# Minibinder mutations at the ThiS interface

The binder covered the C-terminal strand of the thiamine biosynthesis protein ThiS from a Gemmatimonadota bacterium, along with the neighbouring strands and loops, a surface of mixed hydrophobic and acidic side chains. All structures and binding effects here were computed from modelled interfaces, not measured.

Target sequence: MVSGNNKIEAMVNGETREIAKGLLVSELLESLELNPLLVVVELNEVIVSRERFSEIEICHGDKVELVHFVGGG

Starting binder: NFEFRLIPFSEKNRKLLERNKKEKKKLLKKMVKNLKKKGIDLDDYDSFEDISEKDRKFIFKQAKKVRRKLRKELGVKGVEFVIEFD

Predicted starting complex, target first:
């Protein structure tokens, strides 16, 4: 269900989630506790360069795919 | 050395993964095989940063394919796909 004026719905890794209206890709990653240097993000079938994470707003109906790489000693 | 971790977003998805453990393993093994066919052996890397950008994109494509098949074939809708290096 789409909330009134503060929430939108987007698909994240195949599951629909309610998120804050106006949320940036960088803020989504922060909320998931993901290091932006260690993640590949695809938004609506287009890979988003890391430099643009703080510029791109997630909108209602968007599809976000994330793969997280961890570790390395 | 590396490990795949599929972290479900919900208890429902966790139970589905557990019930379909054999099929999950088949999908991940196929991913490893596909990577090796492209010359990518995850055992050769100590960290994500050692992997070229081109190879990272191909790995991402394969992980997305596994996630799509988990959804379509097994009903597992929400998982975080993690590739962990030692």
């Amino acid at each position: 269900m789409v909330s009134g004026n503060n929430k939108i719905e987007a698909m994240v890794n195949g599951e629909t989630r309610e998120i804050a209206k106006g949320l940036l890709v960088s803020e989504l990653l922060e909320s998931l506790e993901l290091n932006p240097l260690l993640v590949v993000v695809e938004l609506n079938e287009v890979i988003v360069s890391r430099e643009r994470f703080s510029e791109i707003e997630i909108c209602h109906g968007d599809k976000v795919e994330l793969v997280h790489f961890v570790g390395g000693g | 050395n590396f490990e795949f971790r599929l972290i479900p977003f919900s208890e429902k998805n966790r139970k589905l993964l557990e019930r379909n453990k054999k099929e999950k393993k088949k999908l991940l093994k196929k991913m490893v095989k596909n990577l090796k066919k492209k010359g990518i052996d995850l055992d050769d890397y100590d960290s994500f940063e050692d992997i070229s950008e081109k190879d990272r994109k191909f790995i991402f494509k394969q992980a997305k394919k596994v996630r799509r098949k988990l959804r379509k074939e097994l009903g597992v809708k929400g998982v975080e796909f993690v590739i962990e290096f030692d």

The binder's second strand paired with target H68, V70 and G72, while its second helix lay across target V40, E42, I47, E65, V67 and F69. Each candidate was made from, and compared with, the best design so far, called the working design. Mutations were carried forward only where stated.

1. I59N and E84K were evaluated together for their effect on binding, and the prediction was unfavorable. Binder I59 had rested on target F69, and binder E84 on target V70. The candidate could not be placed reliably on the target. A polar asparagine may have suited the aromatic F69 poorly, but the charge reversal at 84 could also have contributed.

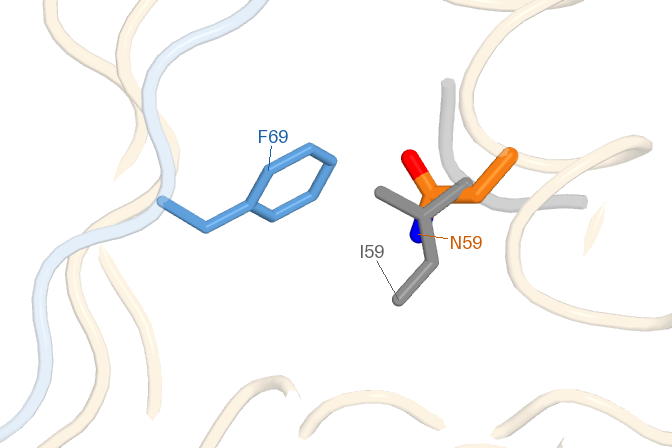
Binder I59N beside target F69, with the old side chain gray, the new one orange and target residues blue. Here and below, any dashes link polar atoms that lie close in one sampled model; only those that persist from model to model count as bonds in the text.

2. With I83H and F85Y, the target was predicted to be held more weakly. Both original strand residues had leaned on target F69 while their backbones paired with target H68, V70 and G72. No dependable binding arrangement emerged, perhaps because both mutations brought polar groups to a hydrophobic patch.

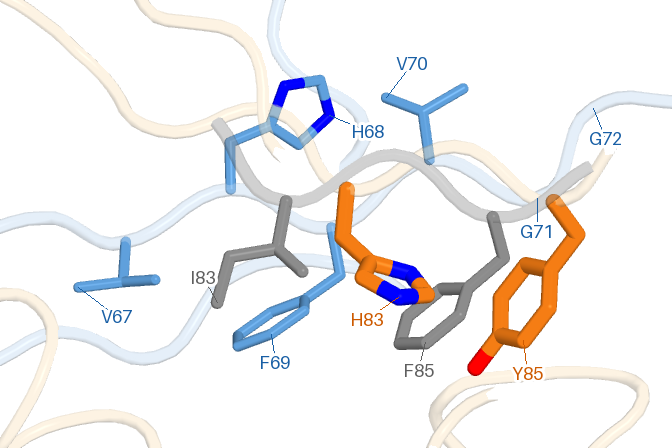
Binder I83H and F85Y along target V67 to G72.

3. K61Y and E80N were expected to raise affinity. Binder K61 had lacked a stable partner, whereas the tyrosine settled against target I47. On the strand, E80 had hydrogen-bonded to target H68; the asparagine stayed against H68 and bonded to target N13 instead. Added hydrophobic cover or the new polar link could have explained the gain. Both mutations entered the working design.

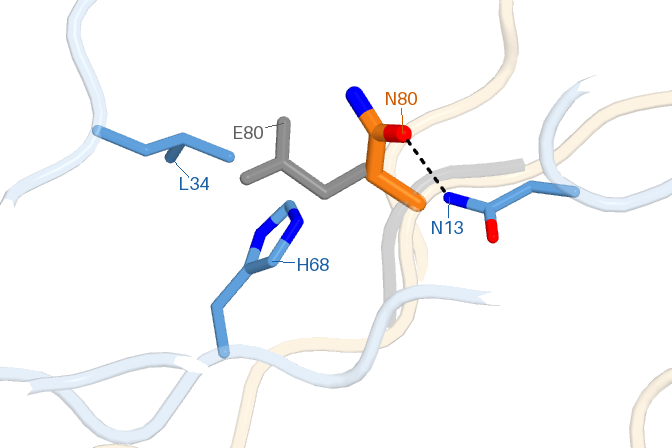
Binder E80N with target N13, L34 and H68.

4. For A63T with K77E, the computed effect on binding was unfavorable. Helix position 63 still met target V67, and loop position 77 went from grazing the target to a backbone hydrogen bond with E15. However, binder Y61 left target I47 and binder R67 lost its bond to target N13, which may have outweighed that addition.

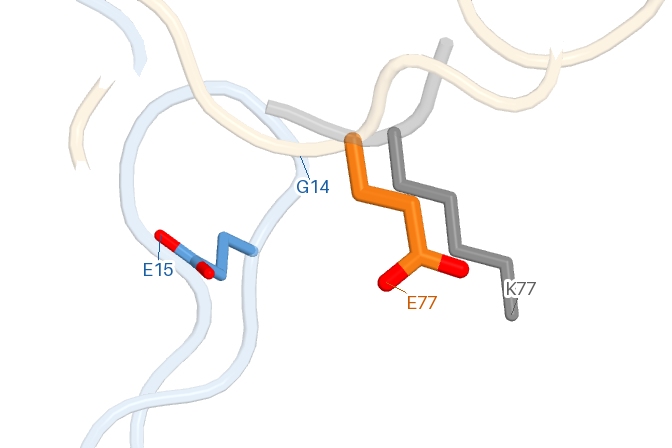
Binder K77E near target G14 and E15.

5. With R67F, the target was predicted to be held about equally tightly. The helix arginine had formed a salt bridge with target E65 and hydrogen bonds to target N13 and the L66 backbone. Phenylalanine only lay against N13, but binder R71 took up bonds to E65 and the N13 backbone, possibly compensating.

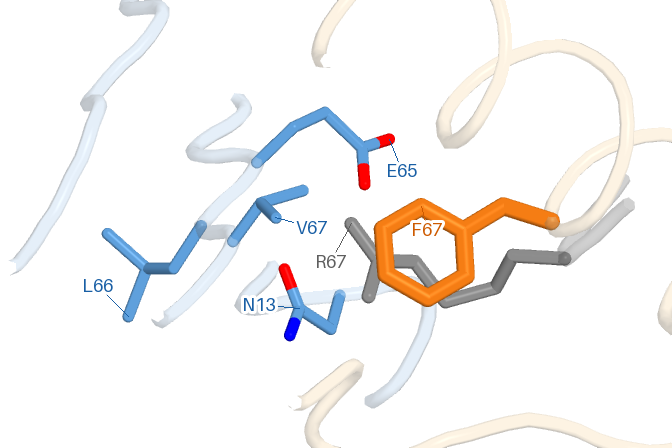
Binder R67F among target N13, E65, L66 and V67.

6. K57I and Q62E were expected to raise affinity. The isoleucine only brushed target I47, where the lysine had packed, and position 62 had no lasting target contact in either form. Nearby, binder F60 gained contact with target I47 and L66, so the benefit may have come indirectly from a better-seated helix. Both mutations were kept.

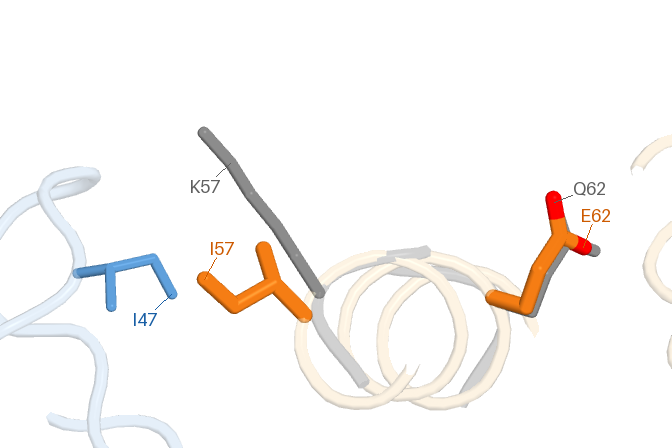
Binder K57I and Q62E, with target I47.

7. F60W was evaluated alone, and the prediction was strongly unfavorable. The phenylalanine had sat among target V40, E42, I47, E65, L66 and V67. With tryptophan, no reliable complex was obtained, suggesting that the larger ring did not fit this enclosed site.

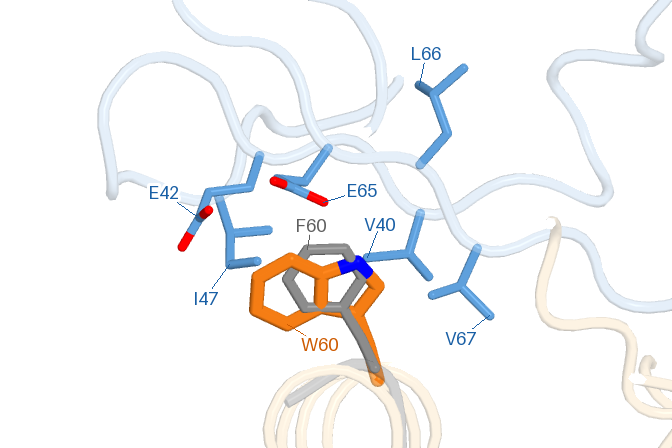
Binder F60W amid target V40, E42, I47, E65, L66 and V67.

8. With D46N, the modelled hold on the target was about the same. This loop residue skimmed the target's terminal glycines before and after, so its charge appeared to matter little.

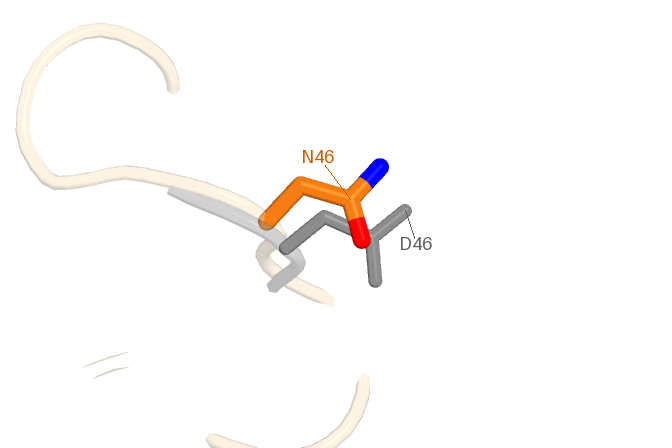
Binder D46N, with no target residue near enough to be drawn.

9. F9K was expected to raise affinity. The loop phenylalanine had lain against target N13 and E15. Lysine kept the E15 contact and hydrogen-bonded to the backbone of target V12. The binder's own N13 also bonded to target E15, and binder R71 engaged target E65 and the target N13 backbone. A positive hydrogen-bond donor probably suited this polar, acidic edge better than a ring. F9K joined the working design.

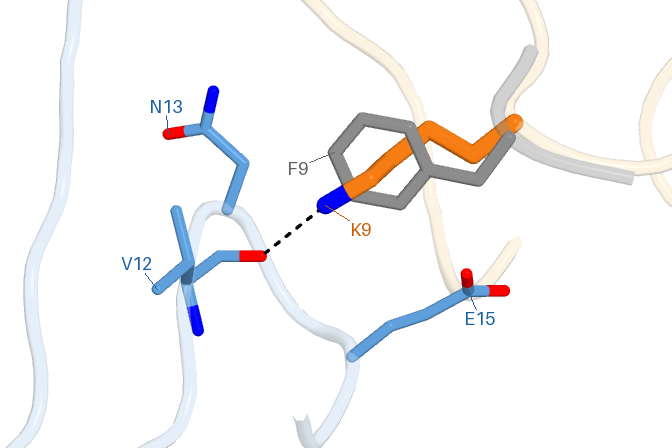
Binder F9K beside target V12, N13 and E15.

10. For V79I with N80Q, the predicted effect was neutral. Strand position 79 remained at the fringe of target N13, and the longer glutamine lost the hydrogen bond that N80 had made to it. A new bond from binder Y61 to target E42 may have helped offset the loss.

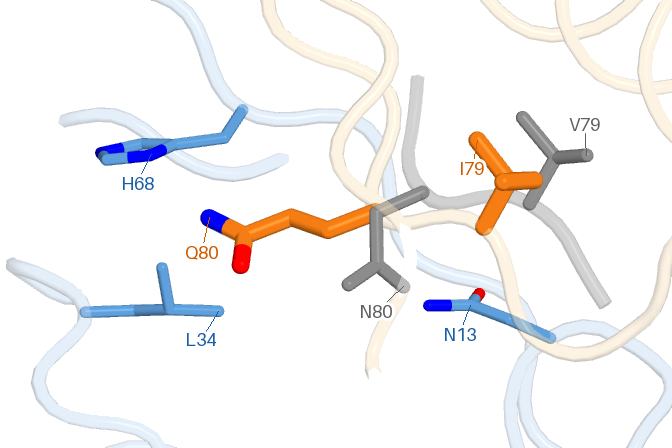
Binder V79I and N80Q near target N13, L34 and H68.

11. With N13Y and F60L, the target was predicted to be held more weakly. Tyrosine at binder position 13 gave up the hydrogen bond to target E15. Leucine still reached target V40, E42 and V67, but no longer I47, E65 or L66. An underfilled site was a plausible cause, although the two mutations were not separated.

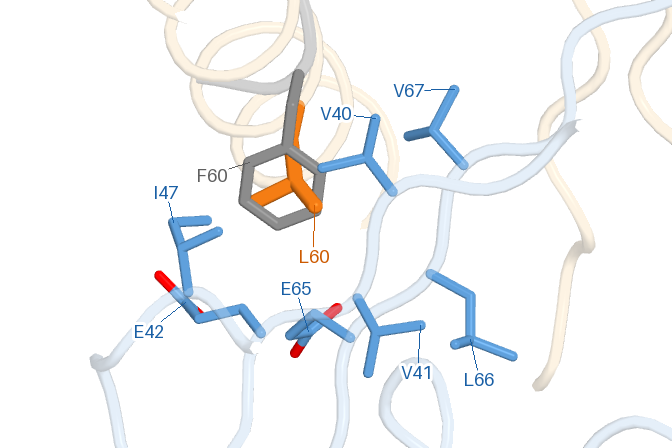
Binder F60L with target V40, E42, I47, E65, L66 and V67.

12. D46S was expected to lower affinity. Like aspartate, serine hardly reached target G72 and G73, so local contacts did not explain the result. Elsewhere, binder N13 and R71 lost their polar links to the target.

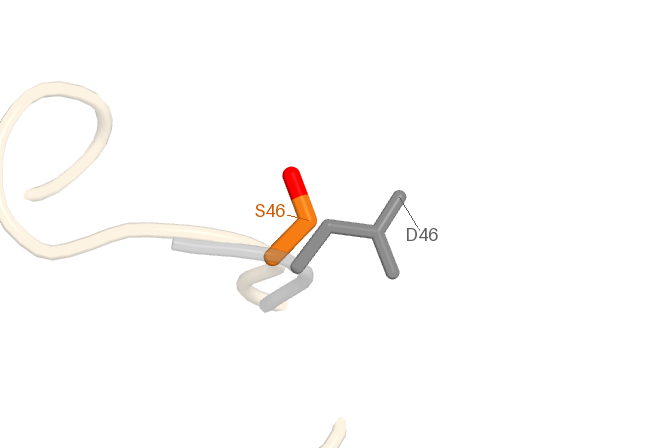
Binder D46S, with no target residue within drawing range.

13. F48I and R56Q were evaluated together, and the prediction was favorable. Isoleucine preserved the loop's packing on target L38 and F69. On the helix, R56 had sat close to the like charge of target R50, whereas glutamine hydrogen-bonded to it. Binder I51 and F85 also gained contact with target F69. Relief of charge repulsion was a likely contributor, though it was not isolated. Both mutations were carried forward.

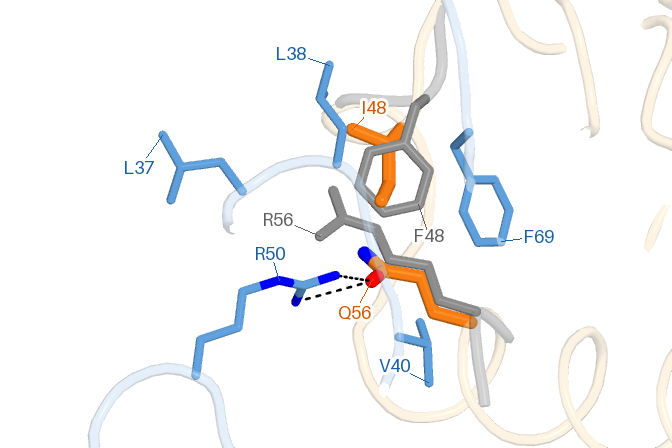
Binder F48I and R56Q with target L37, L38, V40, R50 and F69.

14. With R67M and R68K, the target was predicted to be held about as tightly as before. Methionine dropped the arginine's bonds to target N13, E65 and L66, and lysine lost the salt bridge to target E45. As with R67F, the polar contacts at position 67 seemed dispensable, perhaps because binder R71 still engaged E65.

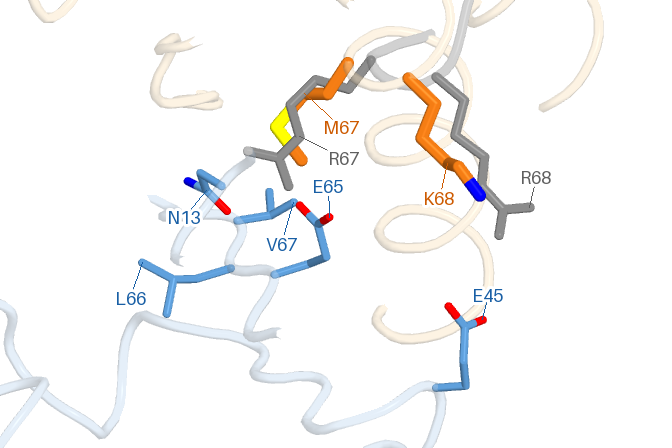
Binder R67M and R68K near target N13, E45, E65, L66 and V67.

15. I48V and R71H were expected to lower affinity. The smaller valine still touched target L38 and F69, but histidine kept neither the salt bridge to target E65 nor the bond to the target N13 backbone. Losing the long, charged side chain may have mattered, as may the withdrawal of binder F81 and I83 from target V67.

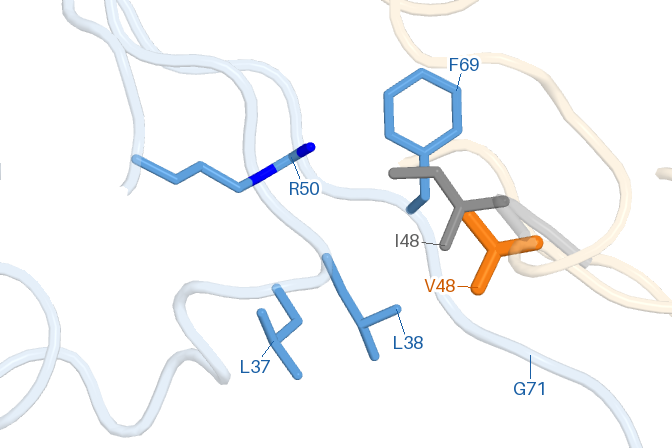
Binder I48V with target L37, L38, R50, F69 and G71.

16. For V79A with F81T, the computed effect was strongly unfavorable. Position 79 stayed marginal, and threonine retained both the contact with target V67 and the backbone pairing with H68. Binder K9 and R71 lost their polar links. Smaller side chains may have weakened the strand's support, but the contacts did not fully explain so large a drop.

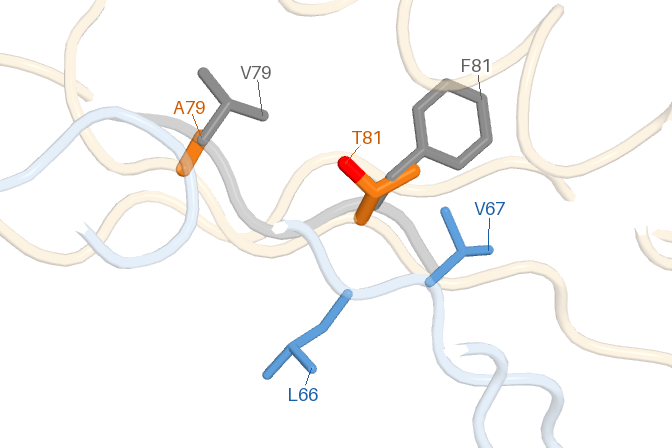
Binder V79A and F81T beside target L66 and V67.

17. With Q56Y and Y61W, the target was predicted to be held far more weakly. Tyrosine traded the hydrogen bond to target R50 for packing on V40 and F69, while tryptophan stayed on target I47. Binder F60 lost target L66, and binder F85 lost F69, suggesting that the added bulk disturbed neighbouring packing.

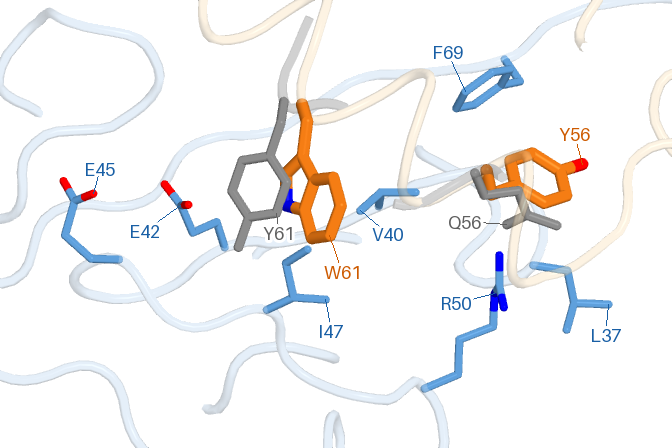
Binder Q56Y and Y61W with target V40, I47, R50 and F69.

18. K9L and I59L were expected to lower affinity. L9 stayed against target E15, but its side chain could not hydrogen-bond to the V12 backbone, and binder R71 lost its links too. L59 still met target F69, although binder I51 no longer did. The result fitted a preference for a polar donor at position 9, without excluding a cost at 59.

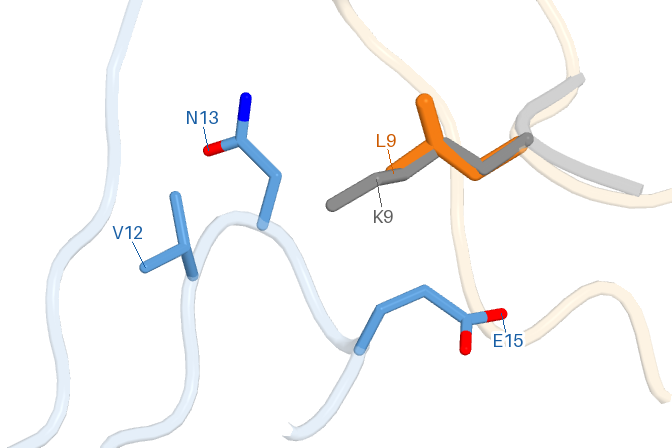
Binder K9L beside target V12, N13 and E15.

The best design came from candidate 13 and carried F9K, F48I, R56Q, K57I, K61Y, Q62E and E80N. It was predicted to bind far better than the start, with a confidently modelled interface.

Final binder: NFEFRLIPKSEKNRKLLERNKKEKKKLLKKMVKNLKKKGIDLDDYDSIEDISEKDQIFIFYEAKKVRRKLRKELGVKGVNFVIEFD

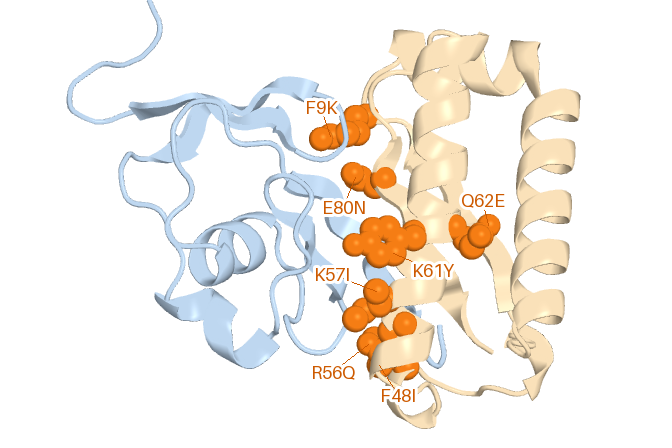
The final complex, with the target pale blue, the binder pale orange and side chains that differ from the start as orange spheres.

Overall, the predictions favored a binder strand paired with target H68, V70 and G72, with hydrophobic F81, I83 and F85 covering target V67 and F69. Isoleucines at binder 48, 51 and 59 completed the cover of F69. Phenylalanine suited position 60, and tyrosine at 61 reached target I47.

Around this core, the favored designs offered lysine at 9 to the target's V12 and E15 edge, a neutral amide at 56 to target R50, and K64 and R71 to target E42 and E65. Binder positions 67 and 80 tolerated some change. The predictions argued most directly against tryptophan at 60 and serine at 46. From paired mutations only, they also discouraged leucine at 9 or 60, polar replacements at 59, 81, 83 and 85, histidine at 71, and added bulk at 56 and 61.